The target is the TFIIS N-terminal domain-containing protein of Phytophthora kernoviae.

Target sequence: MTTVLDDLRAAKSNESYAKIIKILKRLNKMDVMLTDLRSTSIGKAVNKLRKHDDTEIKALSAKLKEKWTSLMDKKDTHSCDAYVQSKS

Starting antibody Fv, numbered sequentially along each chain: VH: EVQLVESGAEVKKPGSSVKVSCMASGGFNRYLAWSWVRQAPGQGLEWMGGIIPGFGEANYAQKFQGRVTITADASTSTVYMELSSLRSEDTAVYYCARDPLESLILLGFTGLGVWGQGTTVTVSS VL: QSALTQPASLSGSPGQSITISCSGSSSDVEDIDDVSWYQQHPGKAPKLIIYDDDDRPSGVSDRLSGSKSGTTASLTISGLQAEDEADYYCSSEYDRNTMVFGGGTKLTVL

Computed backbone of the complex, before any changes:
């Protein structure tokens, strides 16, 4: 993950749209875990690309944001019925 | 809309500890960052520390390292801050705050979108 | 440790635009991609008005905008109104898992 983030930062700095697209497609094929998102700034980097001028970069980054956000949709508070009843 | 409800005002003596609670109503996402921020009378905002409940580890500003403990209890939708070895300089309003839902993907301390009403802690002899 | 510098006070007239600056050391400012801005009226909790450099939360007026230029972040308020009179704080990621506030700017609308 750290190497992919470095590659993305370099491609953004160089304004290389083709490299950015290649990296976003690579990220979409990877089995990215919550720990990868927590330990790196890859989520921040992708989130900022949603405002990019290139329509394909915008679309790919928005799709990644939606995909990764779904990993975080677990609800613990009102779904604690089993936990609350079994724990004091 | 989510509301953060903090525990009531406290008057403490120097050398004691205070523990402030912050309960989220309307839902609790364990992947949003929670922060504690204080403001002394007439002063600016001061970030004390924070926690992302799903990862369990708290992070603290260097100034408070060793005196502050931040914890979260997902089963009760509550985050806690305990400050020990209180001094008169610790007299302040203590706010809990949470990152906005829009920042979920960021998994960090990016912006404090929802704030509690503040808890006044007064340290006097 | 005040890692972020803001002007202590600013003033403007109704209808004008004003800009509040937020500057730090080079390493702190390099991470200003996480810059957020807060508005605080007297006796009230702060309110998030800008996060992630230039994003507005739902319900925040489009008269308020954030930007970054070089090593300085900026909050611009256009069409200044009396209710914009408040204290304004910037914040930035200090380390990956910590943050800091600027010293605050008192905005007066004359």
């Amino acid at each position: 993950m750290t190497t992919v983030l470095d590659d993305l930062r370099a491609a953004k700095s160089n304004e290389s749209y083709a490299k950015i697209i290649k990296i976003l497609k690579r990220l979409n094929k990877m089995d990215v875990m919550l720990t990868d998102l927590r330990s790196t700034s890859i989520g921040k980097a992708v989130n900022k690309l949603r405002k990019h001028d290139d329509t394909e970069i915008k679309a790919l980054s928005a799709k990644l944001k939606e995909k990764w956000t779904s990993l975080m949709d677990k609800k613990d508070t009102h779904s604690c019925d089993a936990y609350v009843q079994s724990k004091s | 809309e989510v509301q953060l409800v903090e525990s009531g005002a406290e008057v403490k003596k120097p050398g004691s500890s205070v523990k402030v609670s912050c309960m989220a109503s309307g839902g609790f996402n364990r992947y949003l960052a929670w922060s504690w921020v204080r403001q002394a009378p007439g002063q600016g905002l001061e970030w004390m520390g924070g926690i992302i409940p799903g990862f369990g580890e708290a992070n603290y500003a260097q100034k408070f390292q060793g005196r502050v403990t931040i914890t979260a209890d997902a089963s009760t939708s509550t985050v806690y801050m305990e400050l020990s070895s209180l001094r008169s300089e610790d007299t302040a309003v203590y706010y809990c705050a949470r990152d906005p839902l829009e920042s979920l993907i960021l998994l960090g301390f990016t912006g404090l979108g929802v704030w509690g009403q503040g808890t006044t802690v007064t340290v006097s002899s | 440790q005040s890692a972020l510098t803001q002007p202590a006070s600013l003033s403007g007239s109704p209808g004008q635009s004003i800009t509040i600056s937020c500057s730090g050391s080079s390493s702190d400012v390099e991470d200003i991609d996480d810059v957020s801005w807060y508005q605080q009226h007297p006796g009230k909790a702060p309110k998030l008005i800008i996060y992630d450099d230039d994003d507005r939360p739902s319900g925040v007026s489009d008269r308020l905008s954030g930007s970054k230029s070089g090593t300085t972040a900026s909050l611009t308020i256009s069409g200044l109104q009396a209710e914009d009179e408040a204290d304004y704080y910037c914040s930035s990621e200090y380390d990956r898992n910590t943050m800091v506030f600027g010293g605050g700017t008192k905005l007066t609308v004359l």

All structures and binding outcomes here are computational predictions, and none has been measured in an experiment.

## Variant 1

Heavy I52 rests against target R38. Heavy L107 lies against target L37, R38 and M72, with a backbone hydrogen bond to R38, and light D55 forms a salt bridge with target K51. Do heavy I52T, heavy L107K and light D55G enhance affinity over the starting design, our first reference?

No, predicted affinity is diminished, and the variant has no reliable placement on the target. A lysine facing nonpolar residues and an arginine is a plausible cause, though the smaller threonine or the lost acid could also contribute. The reference stays.

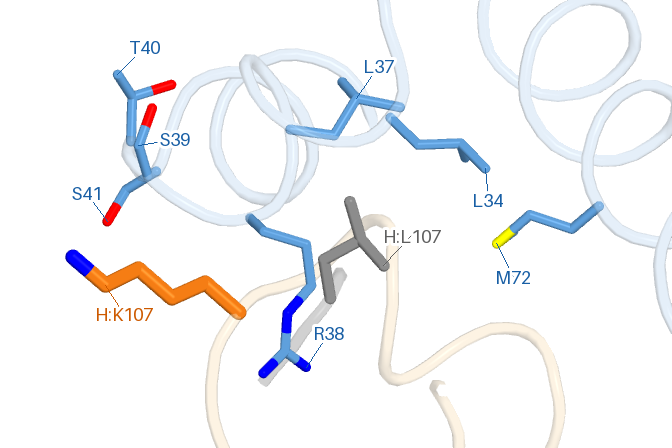
Heavy L107K near target L37, R38 and M72, with the old side chain gray, the new one orange and target residues blue. Each close-up shows one of several predicted models, with close polar atoms joined by dashes; the text goes by what most predictions agree on, which may be fewer bonds.

## Variant 2

Heavy E102 only grazes target K65, and light R96 grazes target S39 and T40. How is binding affected by heavy E102F with light R96S?

Hardly at all, by prediction. Heavy F102 brushes target K65 and T69, light S96 makes no lasting contact, and the pose moves, trading some neighboring contacts for others. Both old side chains seem peripheral in this reference, which is retained.

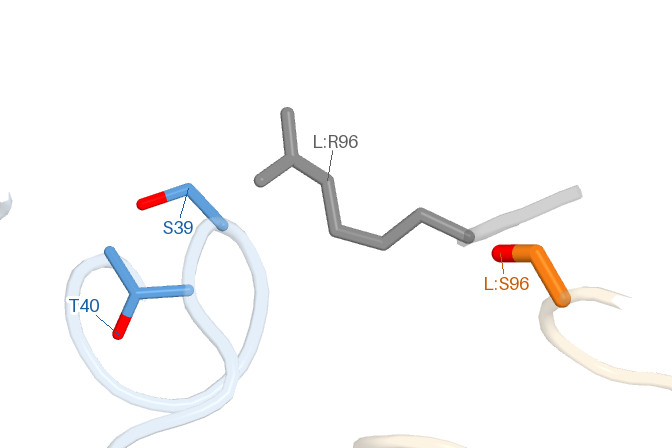
Light R96S beside target S39 and T40.

## Variant 3

Heavy Y31 sits against target L34 and M72, and heavy F55 against target L34 and R38. Will heavy Y31T and F55D let the binder engage more strongly?

No, it is predicted to engage less strongly, without a dependable pose. Small polar side chains probably cannot cover the nonpolar surface around target L34 as the rings did, although the two effects cannot be separated. Neither edit is kept.

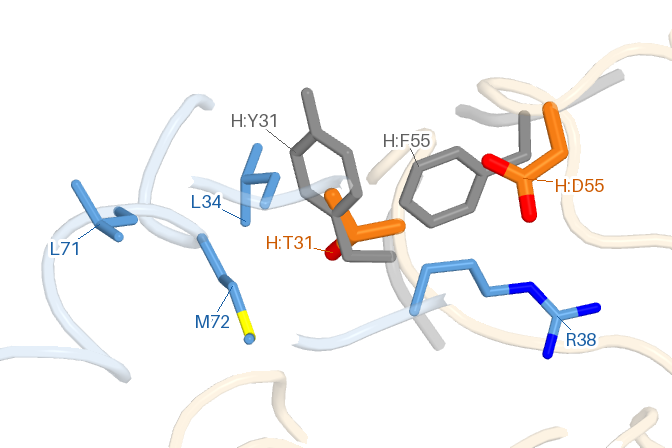
Heavy Y31T and F55D near target L34, R38 and M72, with the variant laid onto the reference pose.

## Variant 4

Light D54, in CDR-L2, pairs with target K51. Is binding preserved, improved or reduced following light D54E?

It is preserved in the prediction. The pose adjusts and the glutamate forms the same salt bridge, suggesting that a flexible lysine accommodates either length of acid. The reference is unchanged.

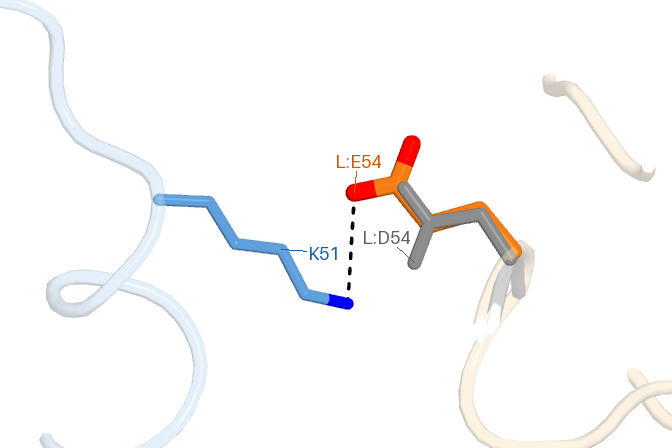
Light D54E and target K51, with the old binder laid onto the new pose.

## Variant 5

Light R96, in CDR-L3, skims target S39 and T40. Does light R96G weaken binding?

No, predicted binding looks unaffected. The glycine has no persistent contact, and heavy L107 loses its backbone hydrogen bond to target R38 as the pose moves. As in variant 2, the arginine appears to contribute little at this stage. The edit is not adopted.

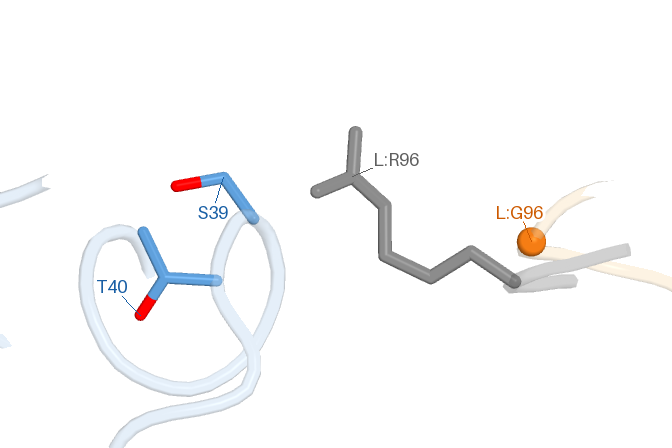
Light R96G next to target S39 and T40.

## Variant 6

Heavy Y31 covers target L34 and M72, while light R96 brushes target S39 and T40. Could heavy Y31N with light R96F give a tighter hold?

No, the predicted hold is looser, and the pose becomes uncertain. Light position 96 has tolerated serine and glycine, so suspicion falls on losing the ring at heavy 31, which also happened in variant 3. A poor fit for the new phenylalanine remains possible. The reference stands.

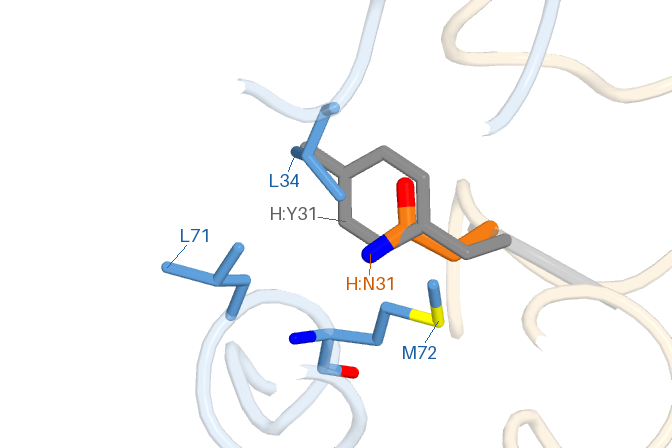
Heavy Y31N near target L34 and M72, with the variant laid onto the reference pose.

## Variant 7

Heavy I105 contacts target K65 and W68. Light D34 and D53 form salt bridges with target K44 and K48, respectively. Does the variant with heavy I105T, light D34W and light D53E show enhanced affinity?

No, computed affinity is comparable. In a shifted pose, heavy T105 only skims target K44, light W34 lies against target N47 and K48, and light E53 has no lasting partner. New packing, including heavy L104 against target T69, may offset the lost salt bridges. None of these edits carries forward.

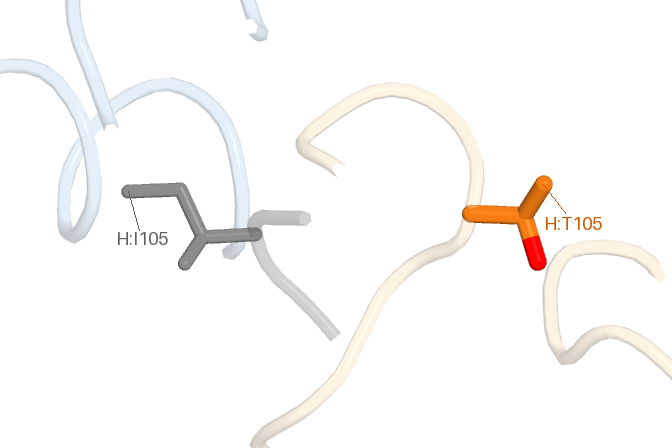
Heavy I105T, with the old binder laid onto the new pose and no target residue close enough to draw.

## Variant 8

Heavy I105 meets target K65 and W68, and light R96 lies at the edge of target S39 and T40. What do heavy I105L and light R96K do to binding?

Very little, as modelled. The pose changes, heavy L105 loses regular contact, and light K96 hydrogen-bonds to the backbone of target S39. Together with variant 7, this suggests that the isoleucine is not an essential anchor. The reference remains.

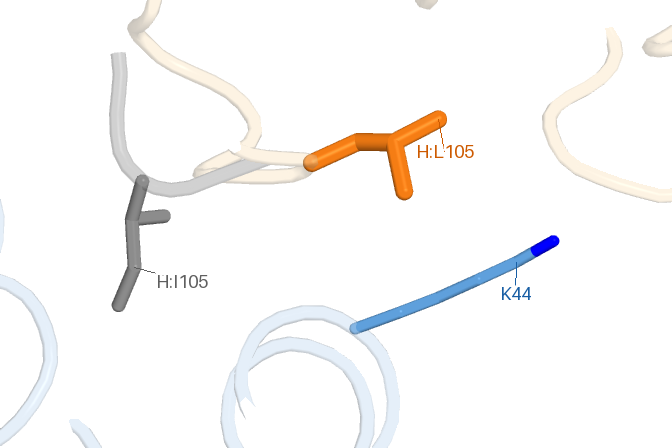
Heavy I105L near target K44, with the old binder laid onto the new pose.

## Variant 9

Heavy G108, in CDR-H3, makes no consistent contact with the target. Will heavy G108T make the binder engage more strongly?

Yes, more strongly, according to the prediction. The threonine settles against target K44, the pose shifts, and heavy E102 gains a backbone hydrogen bond to target K65. This single edit may work by filling a gap, by restricting a loop that glycine left flexible, or both. The variant becomes the reference.

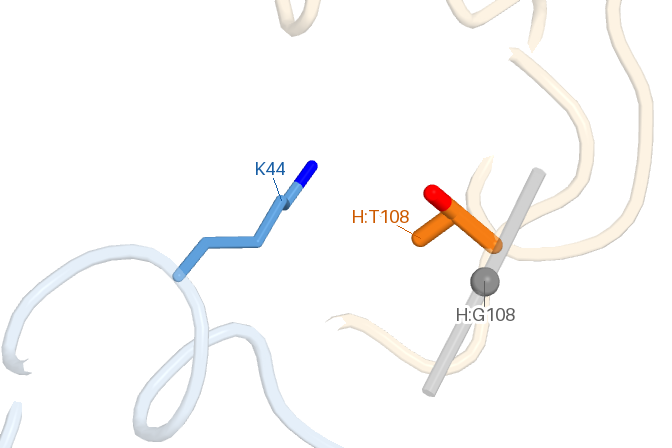
Heavy G108T beside target K44.

## Variant 10

Heavy N29 grazes target M72 and D73, heavy R30 grazes target D76, and heavy L104 rests on target M72. Do heavy N29F, R30S and L104R preserve, improve or reduce binding?

They improve predicted binding. Heavy R104 keeps the methionine contact and adds salt bridges to target D73 and D76, an arrangement that suits arginine's long stem and charged tip. Heavy F29 and S30 make backbone hydrogen bonds to target D76. In the altered pose, heavy F28 also meets those two aspartates, and heavy Y31 reaches target K75.

Fuller engagement of this acidic patch probably explains the gain, though no one edit can be credited. All three enter the reference.

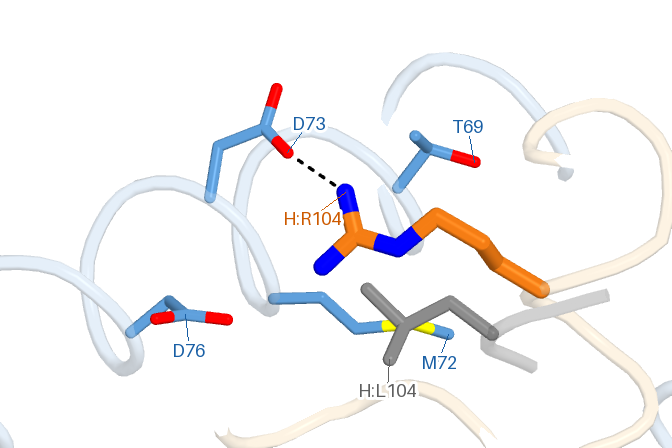
Heavy L104R among target T69, M72, D73 and D76.

## Variant 11

Heavy Y31 now contacts target L34, M72, K75 and D76. Light R96 hydrogen-bonds to the backbone of target L37, R38 and T40, despite the nearby positive charge of R38, and light N97 also hydrogen-bonds to R38. Do heavy Y31F, light R96Q and light N97Y weaken binding?

Yes, in the prediction they do. Heavy F31 keeps the tyrosine's contacts, but light Q96 merely brushes target S39. Light Y97 leans on target R38 and bonds to its backbone, while heavy I52 and N59 lose their contacts with that arginine. The light edits are the likelier cause, apparently disturbing the network around target R38. The variant is set aside.

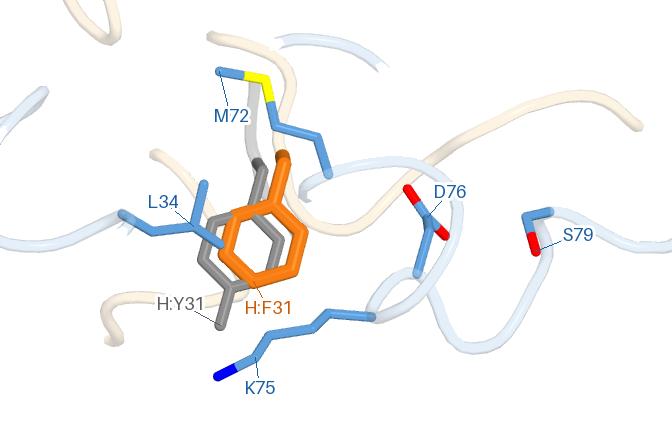
Heavy Y31F near target L34, M72, K75 and D76.

## Variant 12

Heavy Y31 touches target L34, M72, K75 and D76, and in this reference heavy I105 touches target G43, N47, K65, W68 and M72. Could heavy Y31F with I105W tighten the hold?

Yes, a tighter hold is predicted. The tryptophan gives up target M72 but adds V46 and T69, while heavy F31 picks up target Y83 and heavy L106 settles against target G43 and N47. A broad ring plausibly fills the space between the target helices better than isoleucine, although the two edits are not separated here. Both join the reference.

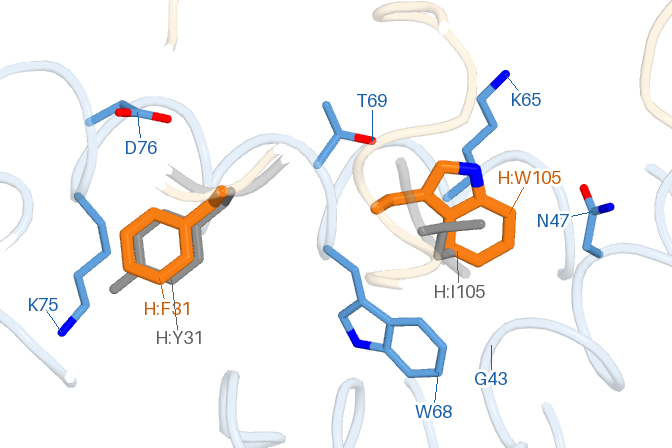
Heavy I105W and Y31F with target G43, N47, K65, W68, T69, K75 and D76.

## Variant 13

Heavy S30 and F31 make backbone hydrogen bonds to target D76, and the ring of heavy F31 meets target L34, M72, K75 and Y83. Heavy L106 lies on target G43 and N47. Do heavy S30R, F31Y and L106G enhance affinity?

No, modelled affinity is diminished. Heavy R30 adds a hydrogen bond to target S79, but heavy Y31 misses target Y83, and heavy G106 only skims target L37 and R38. Light D52 also loses its salt bridges to target R50 and K51. Removing the leucine may leave a gap and loosen CDR-H3, though the two reversions could share the blame. The reference stays.

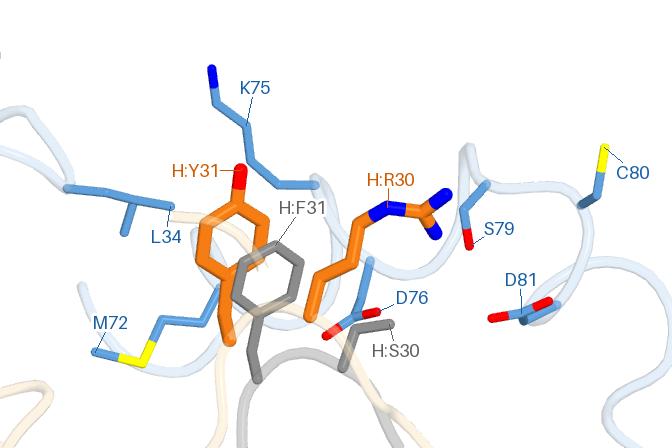
Heavy F31Y and S30R near target L34, M72, K75, D76 and S79.

## Variant 14

Heavy L106 rests on target G43 and N47, and light R96 hydrogen-bonds to the backbone of target R38 and S39. How is binding affected by heavy L106V with light R96N?

Negatively, by prediction. The valine retains the leucine's partners and adds target K44, whereas light N96 only grazes target S41. Heavy E102 also loses its bond to target K65, and light D52 its bridge to target K51. As in variant 11, a shorter side chain at light 96 loses the backbone bonds, so the once dispensable arginine may matter in the later poses. The valine is not ruled out, and neither edit is kept.

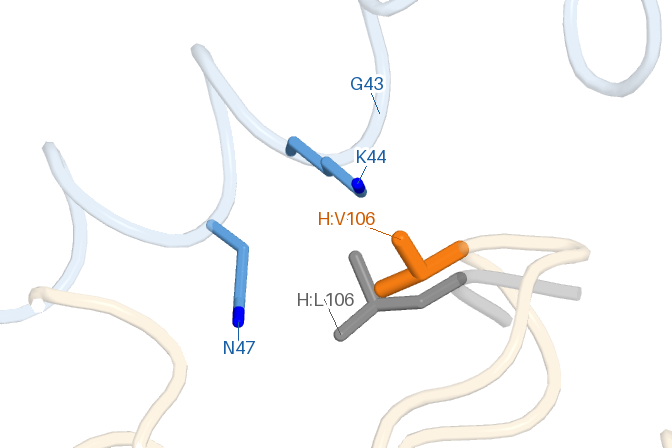
Heavy L106V against target G43, K44 and N47.

## Variant 15

Heavy S103, in CDR-H3, has no regular target partner. Will heavy S103L let the binder engage more strongly?

No, it is expected to engage about as strongly. The leucine just brushes target N47, and heavy F31 loses touch with target Y83. The added bulk probably buries too little surface to matter, and the reference is retained.

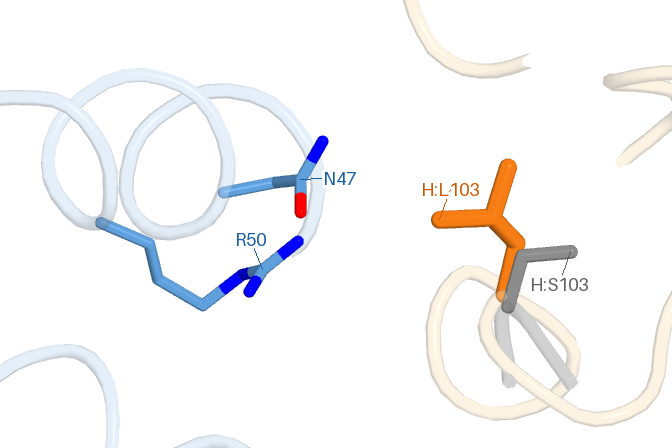
Heavy S103L near target N47 and R50.

## Variant 16

Light Y94, in CDR-L3, makes no sustained contact with the target. Is binding preserved, improved or reduced after light Y94L?

Predicted binding is preserved. The leucine also stays clear of the target, which likely explains the tolerance. Heavy F31 again loses target Y83, suggesting that this contact is marginal. The edit is not carried forward.

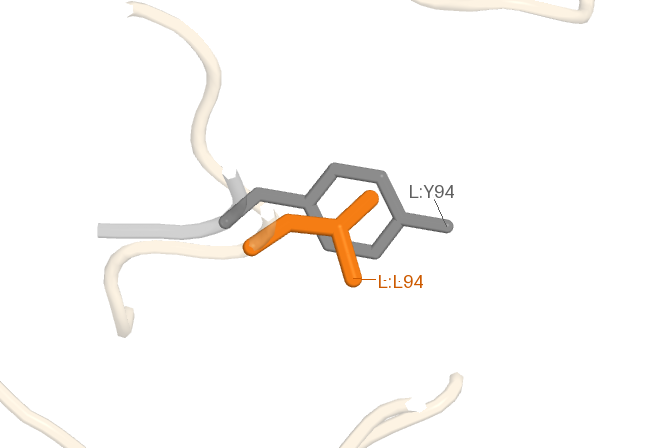
Light Y94L, with no target residue close enough to draw.

## What the predictions favor

The best design is variant 12, which carries heavy N29F, R30S, Y31F, L104R, I105W and G108T with the original light chain. It is predicted to bind far better than the start, with a confidently modelled interface.

Final sequence: VH: EVQLVESGAEVKKPGSSVKVSCMASGGFFSFLAWSWVRQAPGQGLEWMGGIIPGFGEANYAQKFQGRVTITADASTSTVYMELSSLRSEDTAVYYCARDPLESRWLLTFTGLGVWGQGTTVTVSS VL: QSALTQPASLSGSPGQSITISCSGSSSDVEDIDDVSWYQQHPGKAPKLIIYDDDDRPSGVSDRLSGSKSGTTASLTISGLQAEDEADYYCSSEYDRNTMVFGGGTKLTVL

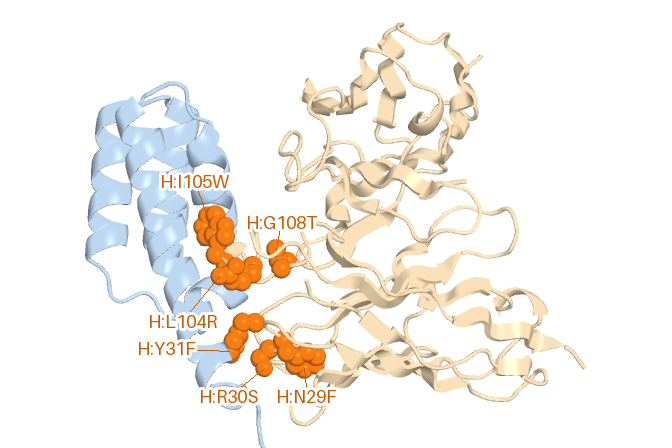
The final complex, with the target pale blue, the binder pale orange and the side chains that differ from the start as orange spheres.

The predictions favor nonpolar cover for target L34, L37 and M72, supplied by aromatic rings at heavy 31 and 55 and leucine at heavy 107. Next to these, they favor tryptophan at heavy 105, reaching target V46 and W68, and leucine at heavy 106. Threonine at heavy 108 is the only gain traced to a single edit, though its contact with target K44 does not persist in the final model.

Around this core, the favored design matches the target's charges. Arginine at heavy 104 pairs with target D73, and the CDR-H1 backbone bonds to target D76. Acids at light 33, 34, 52, 54, 55 and 93 face target K44, K48, R50 and K51, though individual bridges appear negotiable. Light R96, light N97 and heavy N59 provide hydrogen bonds around target R38.

The predictions argue against small polar residues at heavy 31 or 55, lysine at heavy 107, shrinking heavy 106, and shortening light R96 once it bonds to the target backbone. Each of these warnings is an inference from variants with several edits. Changes at the margins, such as heavy S103L and light Y94L, offer no predicted benefit.